The target is superoxide reductase from Oscillospiraceae.

Target sequence: MNSSKIKFYQCKGKSNLVYLQMHPGSVQNECENALEEAPSNAKGSAERHLPVITVTGNTAKVHISVQDHPMVDAHYIEWIFLETNHGGKLYWLSPGDKPEAEFCLSKGEKVTGADCFCNLHGLWRKEL

Starting minibinder sequence: MIKIEKNGTITFYKDKFTSSTIKDDSKEVDILVRLEIEDGKPVIYVNLNGKKYKLEGDKLVKQ

The predicted pose of the binder on its target:
Amino acid sequence: MNSSKIKFYQCKGKSNLVYLQMHPGSVQNECENALEEAPSNAKGSAERHLPVITVTGNTAKVHISVQDHPMVDAHYIEWIFLETNHGGKLYWLSPGDKPEAEFCLSKGEKVTGADCFCNLHGLWRKEL
Amino acid sequence: MIKIEKNGTITFYKDKFTSSTIKDDSKEVDILVRLEIEDGKPVIYVNLNGKKYKLEGDKLVKQ
Repeated sequence: MNSSKIKFYQCKGKSNLVYLQMHPGSVQNECENALEEAPSNAKGSAERHLPVITVTGNTAKVHISVQDHPMVDAHYIEWIFLETNHGGKLYWLSPGDKPEAEFCLSKGEKVTGADCFCNLHGLWRKEL
Repeated sequence: MIKIEKNGTITFYKDKFTSSTIKDDSKEVDILVRLEIEDGKPVIYVNLNGKKYKLEGDKLVKQ
């Protein structure tokens, strides 16, 4: 069961670069150092980082978060990722955007979680 | 498979990985997707079984 969960990696000591693994198996290390699973939910507050997921009909909305995260050049959410039983959906954000994304779900597609990446506070993940 | 939706959403399907230039659905394959910002622009690289590609438009371009 855990082997079907999408995993995020980073080069050791470099939190500004994130890789995602789509299939179980070995990964080729492209880092100068070790490739390690990216820490999640480690820096910052859950009130501004932990994804909030709302599913209505065939639409999933992910908002970051209970309180809106800043969206300025120096401090913003770079992307939101929706995890589903089919895989995942990525939406890039820019400074000035609302800290949220909406995703269309296909027939039979079920949301299993959501993730976001803050340029200062790293990866934040919510499992359903 | 990687799809780019109308609103810019990028969809990744974990059960099968195919594209117009790459098909391998006969066995498990190692797929590592690198998400980064280069010169203020989002960039996606895909490593498929040790071969590196860049996502340009809706196509994977071998590096």

All structures and effects described here are computed predictions, and none has been verified by measurement.

Q: The starting design is the first template. What do the edits Gly8Ala and Phe12Tyr do to it?

A: The mutant is predicted to bind worse. In the template, Gly8 grazes target Leu90 and Tyr91, while Phe12 rests against target Met22, Phe81 and Leu90. A hydroxyl may be unwelcome in that greasy patch, but the mutant has no reliable pose, and neither edit is tested alone.

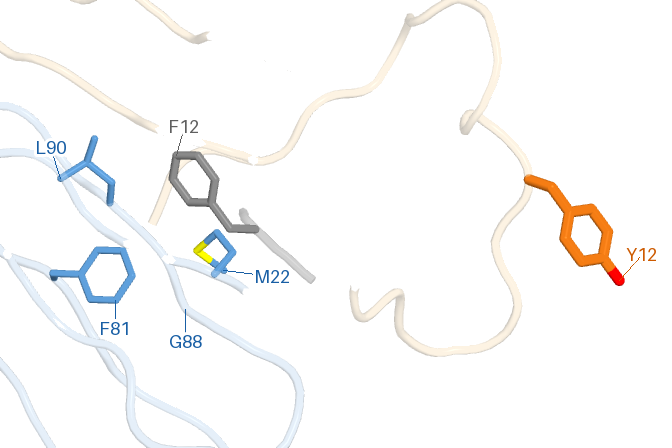
Phe12Tyr overlaid on the template's pose near target Met22, Phe81, Gly88 and Leu90, with the old side chain gray, the new one orange and target residues blue. Here and below, any dashes link polar atoms that lie close in one sampled model; only those that persist from model to model count as bonds in the text.

Q: What happens with Asp30Gln?

A: The edit is predicted to be neutral. Binder Asp30, in a loop, hydrogen-bonds to target Ser26, whereas the longer, uncharged glutamine only brushes target residues His23 and Gly25 to Val27. Those bonds therefore seem dispensable.

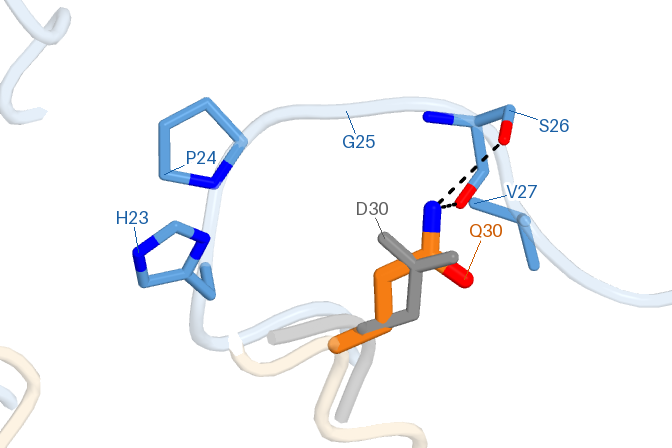
Asp30Gln beside target residues His23 to Val27.

Q: How does Tyr13Arg fare?

A: The calculation shows no real preference. Tyr13, on the binder's second strand, has little contact with the target. Arginine lies against target His86, but binder Leu35 loses touch with target Leu20, among other small changes. The template stays.

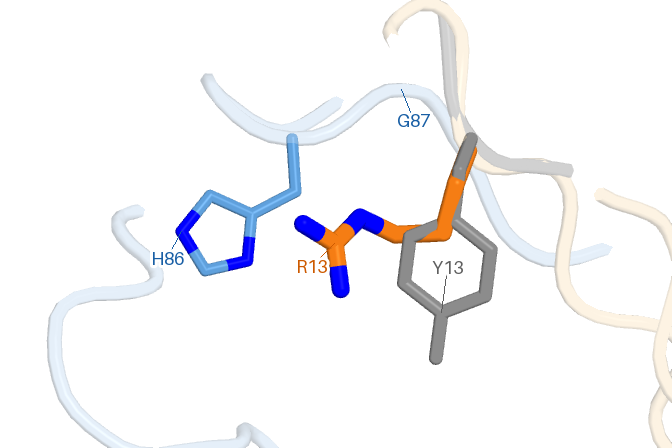
Tyr13Arg near target His86 and Gly87.

Q: What about Lys3Glu, on the binder's first strand?

A: This mutant is predicted to bind better and becomes the template. Neither side chain holds a steady target contact, so the effect of reversing the charge may be indirect. Elsewhere, binder Leu32 gains contact with target Glu30 and binder Ile44 with target Trp92, while binder Arg34 loses its salt bridge to Glu30.

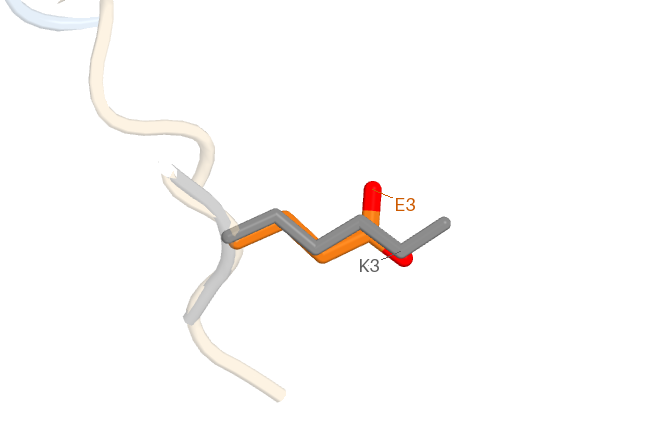
Lys3Glu, with no target residue close enough to draw.

Q: What comes of pairing Gly8Asn with Glu28Arg?

A: The pair is disfavored by the calculation. Asn8 goes beyond glycine's light touch, packing against target Tyr91 and Trp92 and hydrogen-bonding to the Trp92 backbone. However, binder Ile10 loses its packing with target Leu90, and loop residue 28 no longer grazes target Pro24. The lost hydrophobic contact may outweigh the gains, though the edits cannot be judged separately.

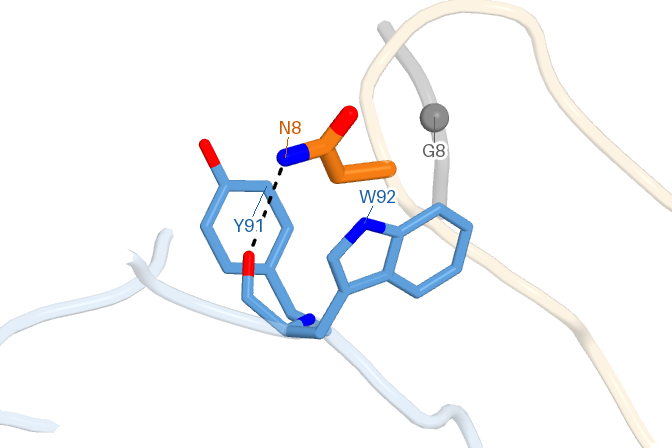
Gly8Asn beside target Tyr91 and Trp92.

Q: Does Ile31Val make a difference?

A: Predicted binding is about the same, and the template is kept. On the binder's fourth strand, valine preserves the backbone hydrogen bond and packing with target Met22, giving up only His23. Both residues are beta-branched and suit a strand, and the extra carbon appears to matter little.

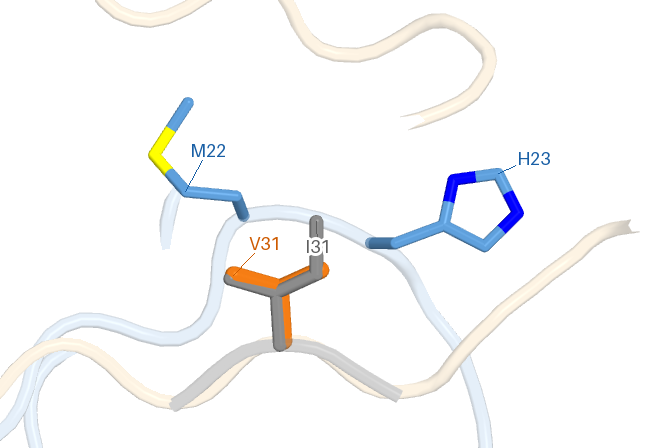
Ile31Val next to target Met22 and His23.

Q: What is the effect of Ile10Ser?

A: It is predicted to diminish binding. Binder Ile10 both pairs its backbone with target Leu90 and packs against it. Small, polar serine keeps only the backbone bond, which suggests that strand pairing here benefits from hydrophobic cover.

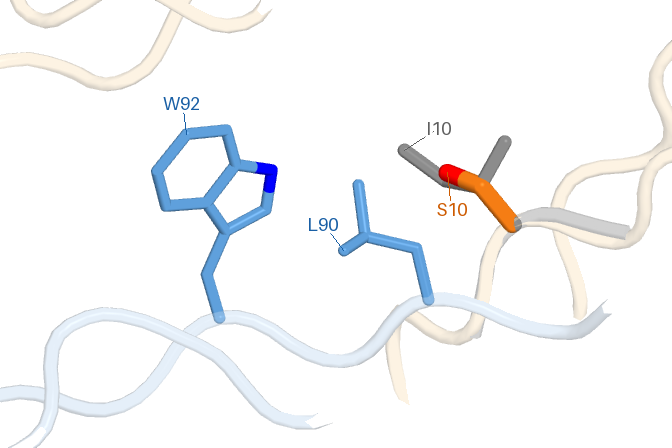
Ile10Ser near target Leu90 and Trp92.

Q: How do Tyr13Glu and Asn49Arg fare together?

A: They are predicted to be deleterious. Binder Tyr13 only skims target Met22, His23 and His86, and binder Asn49, in a loop, skims target Gln28. The mutant cannot be placed with confidence, so contacts do not reveal whether either new charge is responsible.

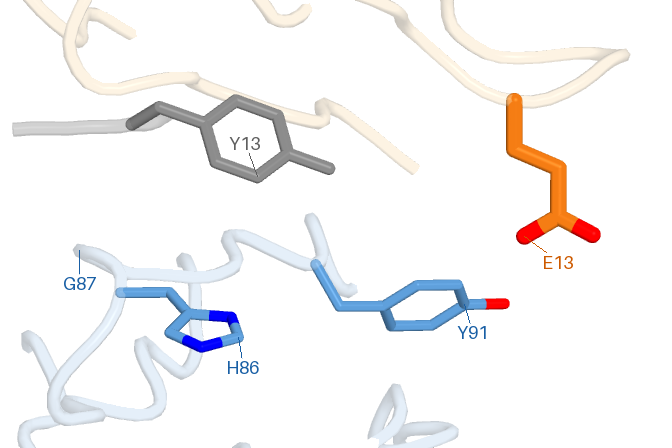
Tyr13Glu overlaid on the template's pose, with target His86, Gly87 and Tyr91.

Q: What does Lys14Tyr do?

A: It is predicted to leave binding much as it was, and is not adopted. Like the lysine, Tyr14 contacts target His86 and Gly87, and its ring also reaches target Ile6, Met22 and Asn85. But its backbone bond to target His23 goes, and binder Ile31 comes away from Met22. The gains and losses plausibly cancel.

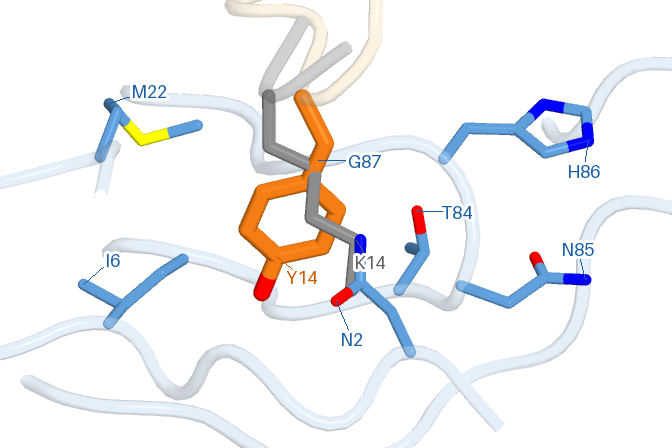
Lys14Tyr among target Asn2, Ile6, Met22 and Thr84 to Gly87.

Q: What happens when Tyr13Arg is combined with Leu32Phe?

A: The mutant is predicted to bind worse. Arg13 gains a hydrogen bond and packing with target His86. On the fourth strand, Phe32 retains target Tyr19 and Val27 but trades Gln21 and Glu30 for Gln28. Since Tyr13Arg alone was neutral on the earlier template, the bulky ring is the likelier cause.

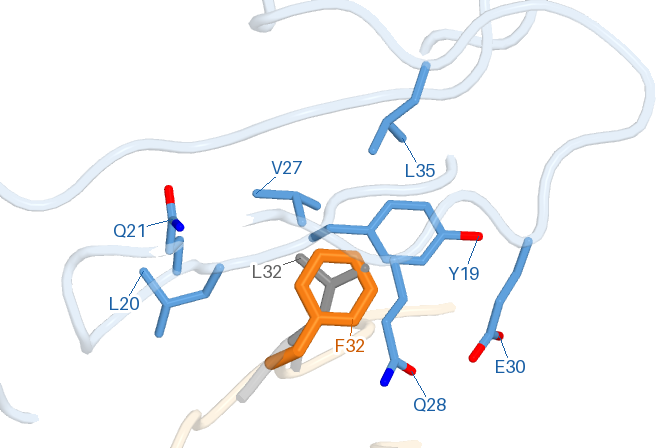
Leu32Phe with target Tyr19, Leu20, Gln21, Val27, Gln28, Glu30 and Leu35.

Q: How does the calculation treat Lys52Met?

A: As neutral, so the template stands. On the binder's sixth strand, lysine and methionine alike only graze target Glu30. The positive charge seems to contribute little at this fringe of the interface.

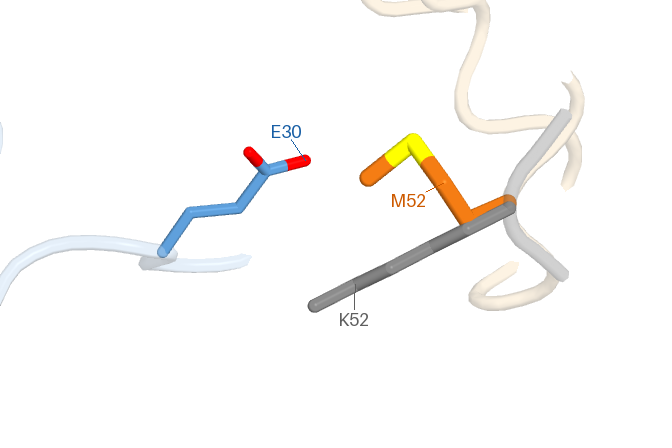
Lys52Met near target Glu30.

Q: What about Val43Lys, on the binder's fifth strand?

A: It is predicted to boost binding, and the mutant becomes the template. Val43 lightly touches target Trp92 and Lys43 has no steady contact, but the whole pose shifts. The binder's first strand takes over from its second: Ile2 replaces Ile10 as backbone partner of target Leu90, and Met1 settles against target Tyr91 and Phe103 as Thr9 leaves Phe103. The benefit may come from this rearrangement, though the contacts do not show why lysine prompts it.

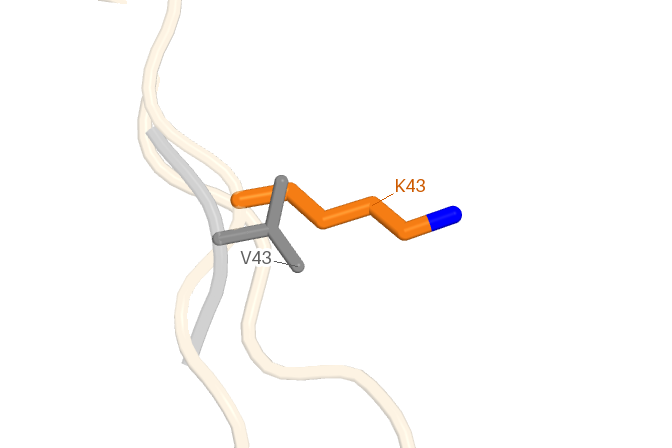
Val43Lys, with no target residue within drawing range.

Q: Does Glu5Ala change anything?

A: The mutant is predicted to bind about as well, and is not carried forward. Binder Glu5 grazes target His86, and alanine grazes His86 and Gly87. Binder Glu3 now packs against target Lys89 and sits farther from the like charge of target Glu109, without evident benefit.

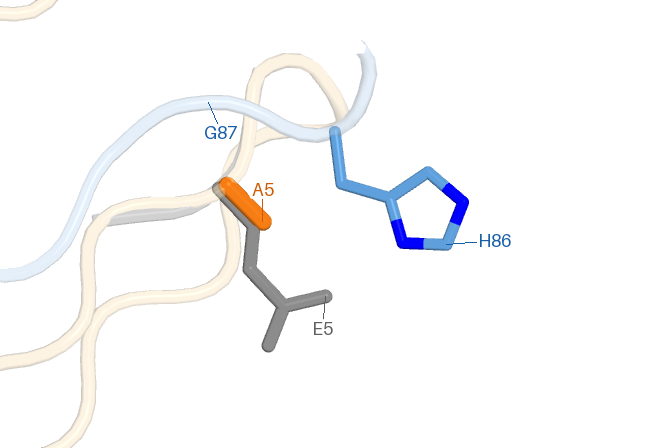
Glu5Ala beside target His86 and Gly87.

Q: What do Phe17Asn and Ile44Thr do together?

A: They are predicted to be beneficial, and both enter the template. Binder residue 17, in a loop, has no steady target contact in either form. On the fifth strand, Thr44 hydrogen-bonds to target Trp92 where isoleucine packed against it. Binder Leu35 replaces Phe12 against Trp92, and binder Met1 gains target Lys89. A small hydroxyl-bearing side chain may suit the indole's polar edge, but neither edit can be credited alone.

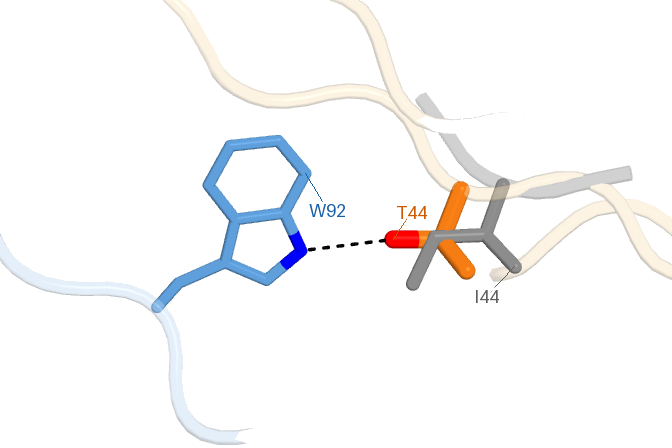
Ile44Thr next to target Trp92.

Q: What is the outcome of Ile4Thr with Arg34His?

A: The mutant is predicted to bind far worse. Binder Thr4 keeps its contacts with target Met22 and Gly88 and adds a hydrogen bond to the Gly88 backbone. Binder His34 lies against target Leu17 and Tyr19, as arginine did. Yet the first strand appears to loosen: Met1, Ile2 and nearby Lys6 lose contacts with target Lys89, Leu90 and Asn85, respectively. Threonine may be too polar beside Met22, although His34 could also contribute.

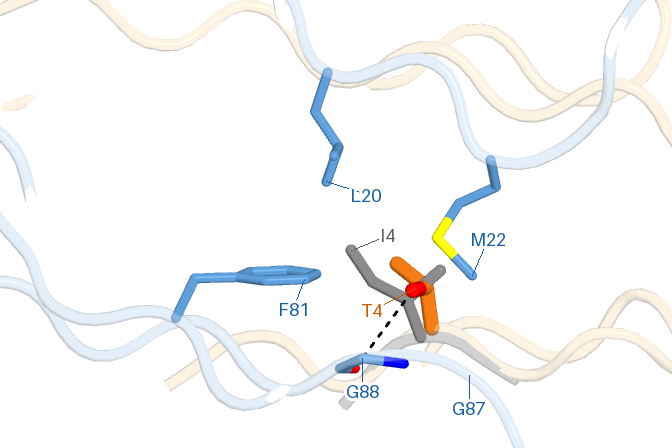
Ile4Thr among target Leu20, Met22, Phe81, Gly87 and Gly88.

Q: How does Lys43Tyr fare?

A: It is strongly disfavored by the calculation. Binder Lys43 at most brushes target Trp92 in this template, and tyrosine makes no steady contact. Binder Met1 loses target Lys89 while binder Val33 gains target Leu20, which hardly explains so large a drop. Lysine outperforms both valine and tyrosine here, perhaps because an exposed position suits a charged residue.

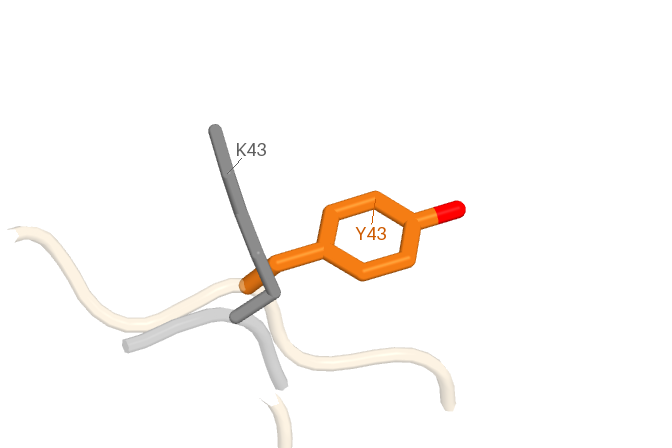
Lys43Tyr, with no target residue near enough to show.

Q: What does Leu35Val do?

A: The edit is predicted to diminish binding sharply. From the fourth strand, binder Leu35 reaches target Trp79, Leu90 and Trp92. Valine keeps the backbone bond to target Val18 but touches only Trp92 of that cluster, and binder Ile37 and Thr44 lose their hold on Trp92. The shorter side chain probably leaves this hydrophobic site underfilled.

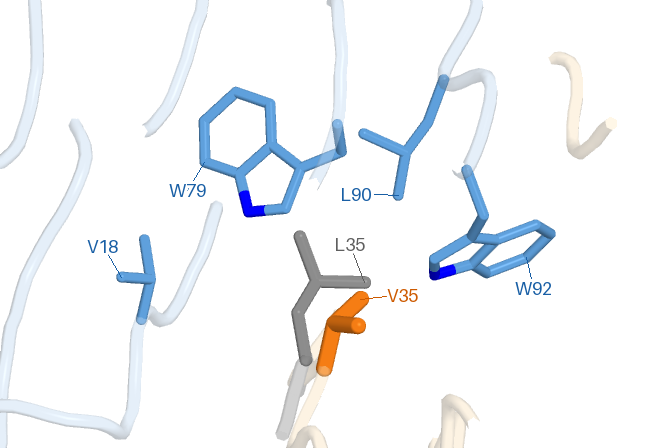
Leu35Val with target Val18, Trp79, Leu90 and Trp92.

Q: What happens with Pro42Leu?

A: The mutant is predicted to bind much worse. Both residues pack against target Trp92 from the binder's fifth strand, and binder Ile2, Phe12 and Thr44 now pack there too. Meanwhile, binder Met1 loses target Lys89 and binder Lys6 loses its bond to target Asn85. Proline's compact, rigid ring may maintain a geometry that leucine disturbs.

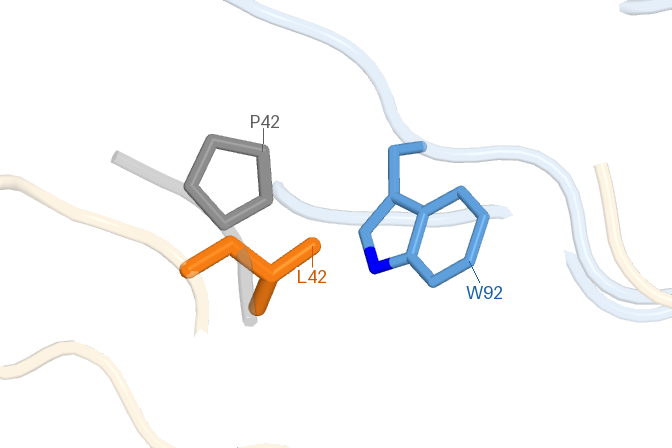
Pro42Leu beside target Trp92.

The best design overall carries Lys3Glu, Phe17Asn, Val43Lys and Ile44Thr. It is predicted to bind far better than the starting design, with a confidently modelled interface.

Final sequence: MIEIEKNGTITFYKDKNTSSTIKDDSKEVDILVRLEIEDGKPKTYVNLNGKKYKLEGDKLVKQ

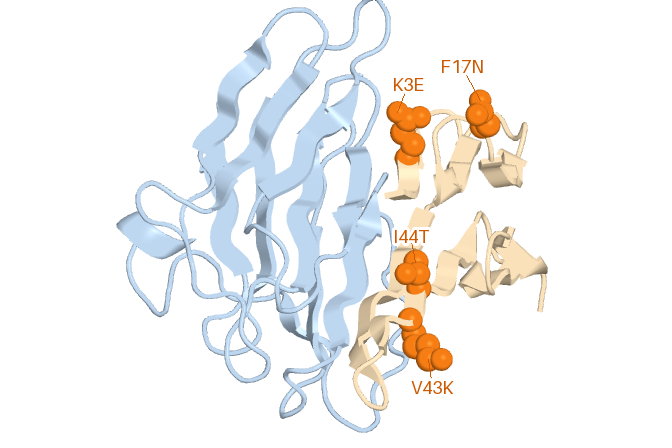
The whole final complex, with the target pale blue, the binder pale orange and side chains that differ from the start as orange spheres.

Against this target, the predictions favor backbone pairing along two exposed strand edges, covered by hydrophobic side chains. Binder Ile2 and Ile4 pair with target Leu90 and Gly88, while binder Ile31, Val33 and Leu35 pair with target Met22, Leu20 and Val18. Along the first edge, binder Met1 covers target Lys89, Tyr91 and Phe103, Glu3 forms a salt bridge with Lys89, and Lys6 holds the target loop around His86. Along the second, binder Leu32 and Arg34 lie over target Tyr19.

Binder position 35 appears to need leucine's reach into target Trp79, Leu90 and Trp92. Around Trp92, the favored arrangement is hydrophobic Ile37, compact Pro42 and hydrogen-bonding Thr44. Lysine is preferred at binder position 43 despite making little contact, while positions 5, 30 and 52 tolerated the changes tried.

The calculations argue against shortening Leu35, putting leucine at 42 or tyrosine at 43, and placing a small polar residue against target Leu90. Threonine at binder position 4 and phenylalanine at 32 are also suspect, though each was tried only alongside another edit. Added contacts bring no predicted gain when they come at the expense of the paired strands and their packing.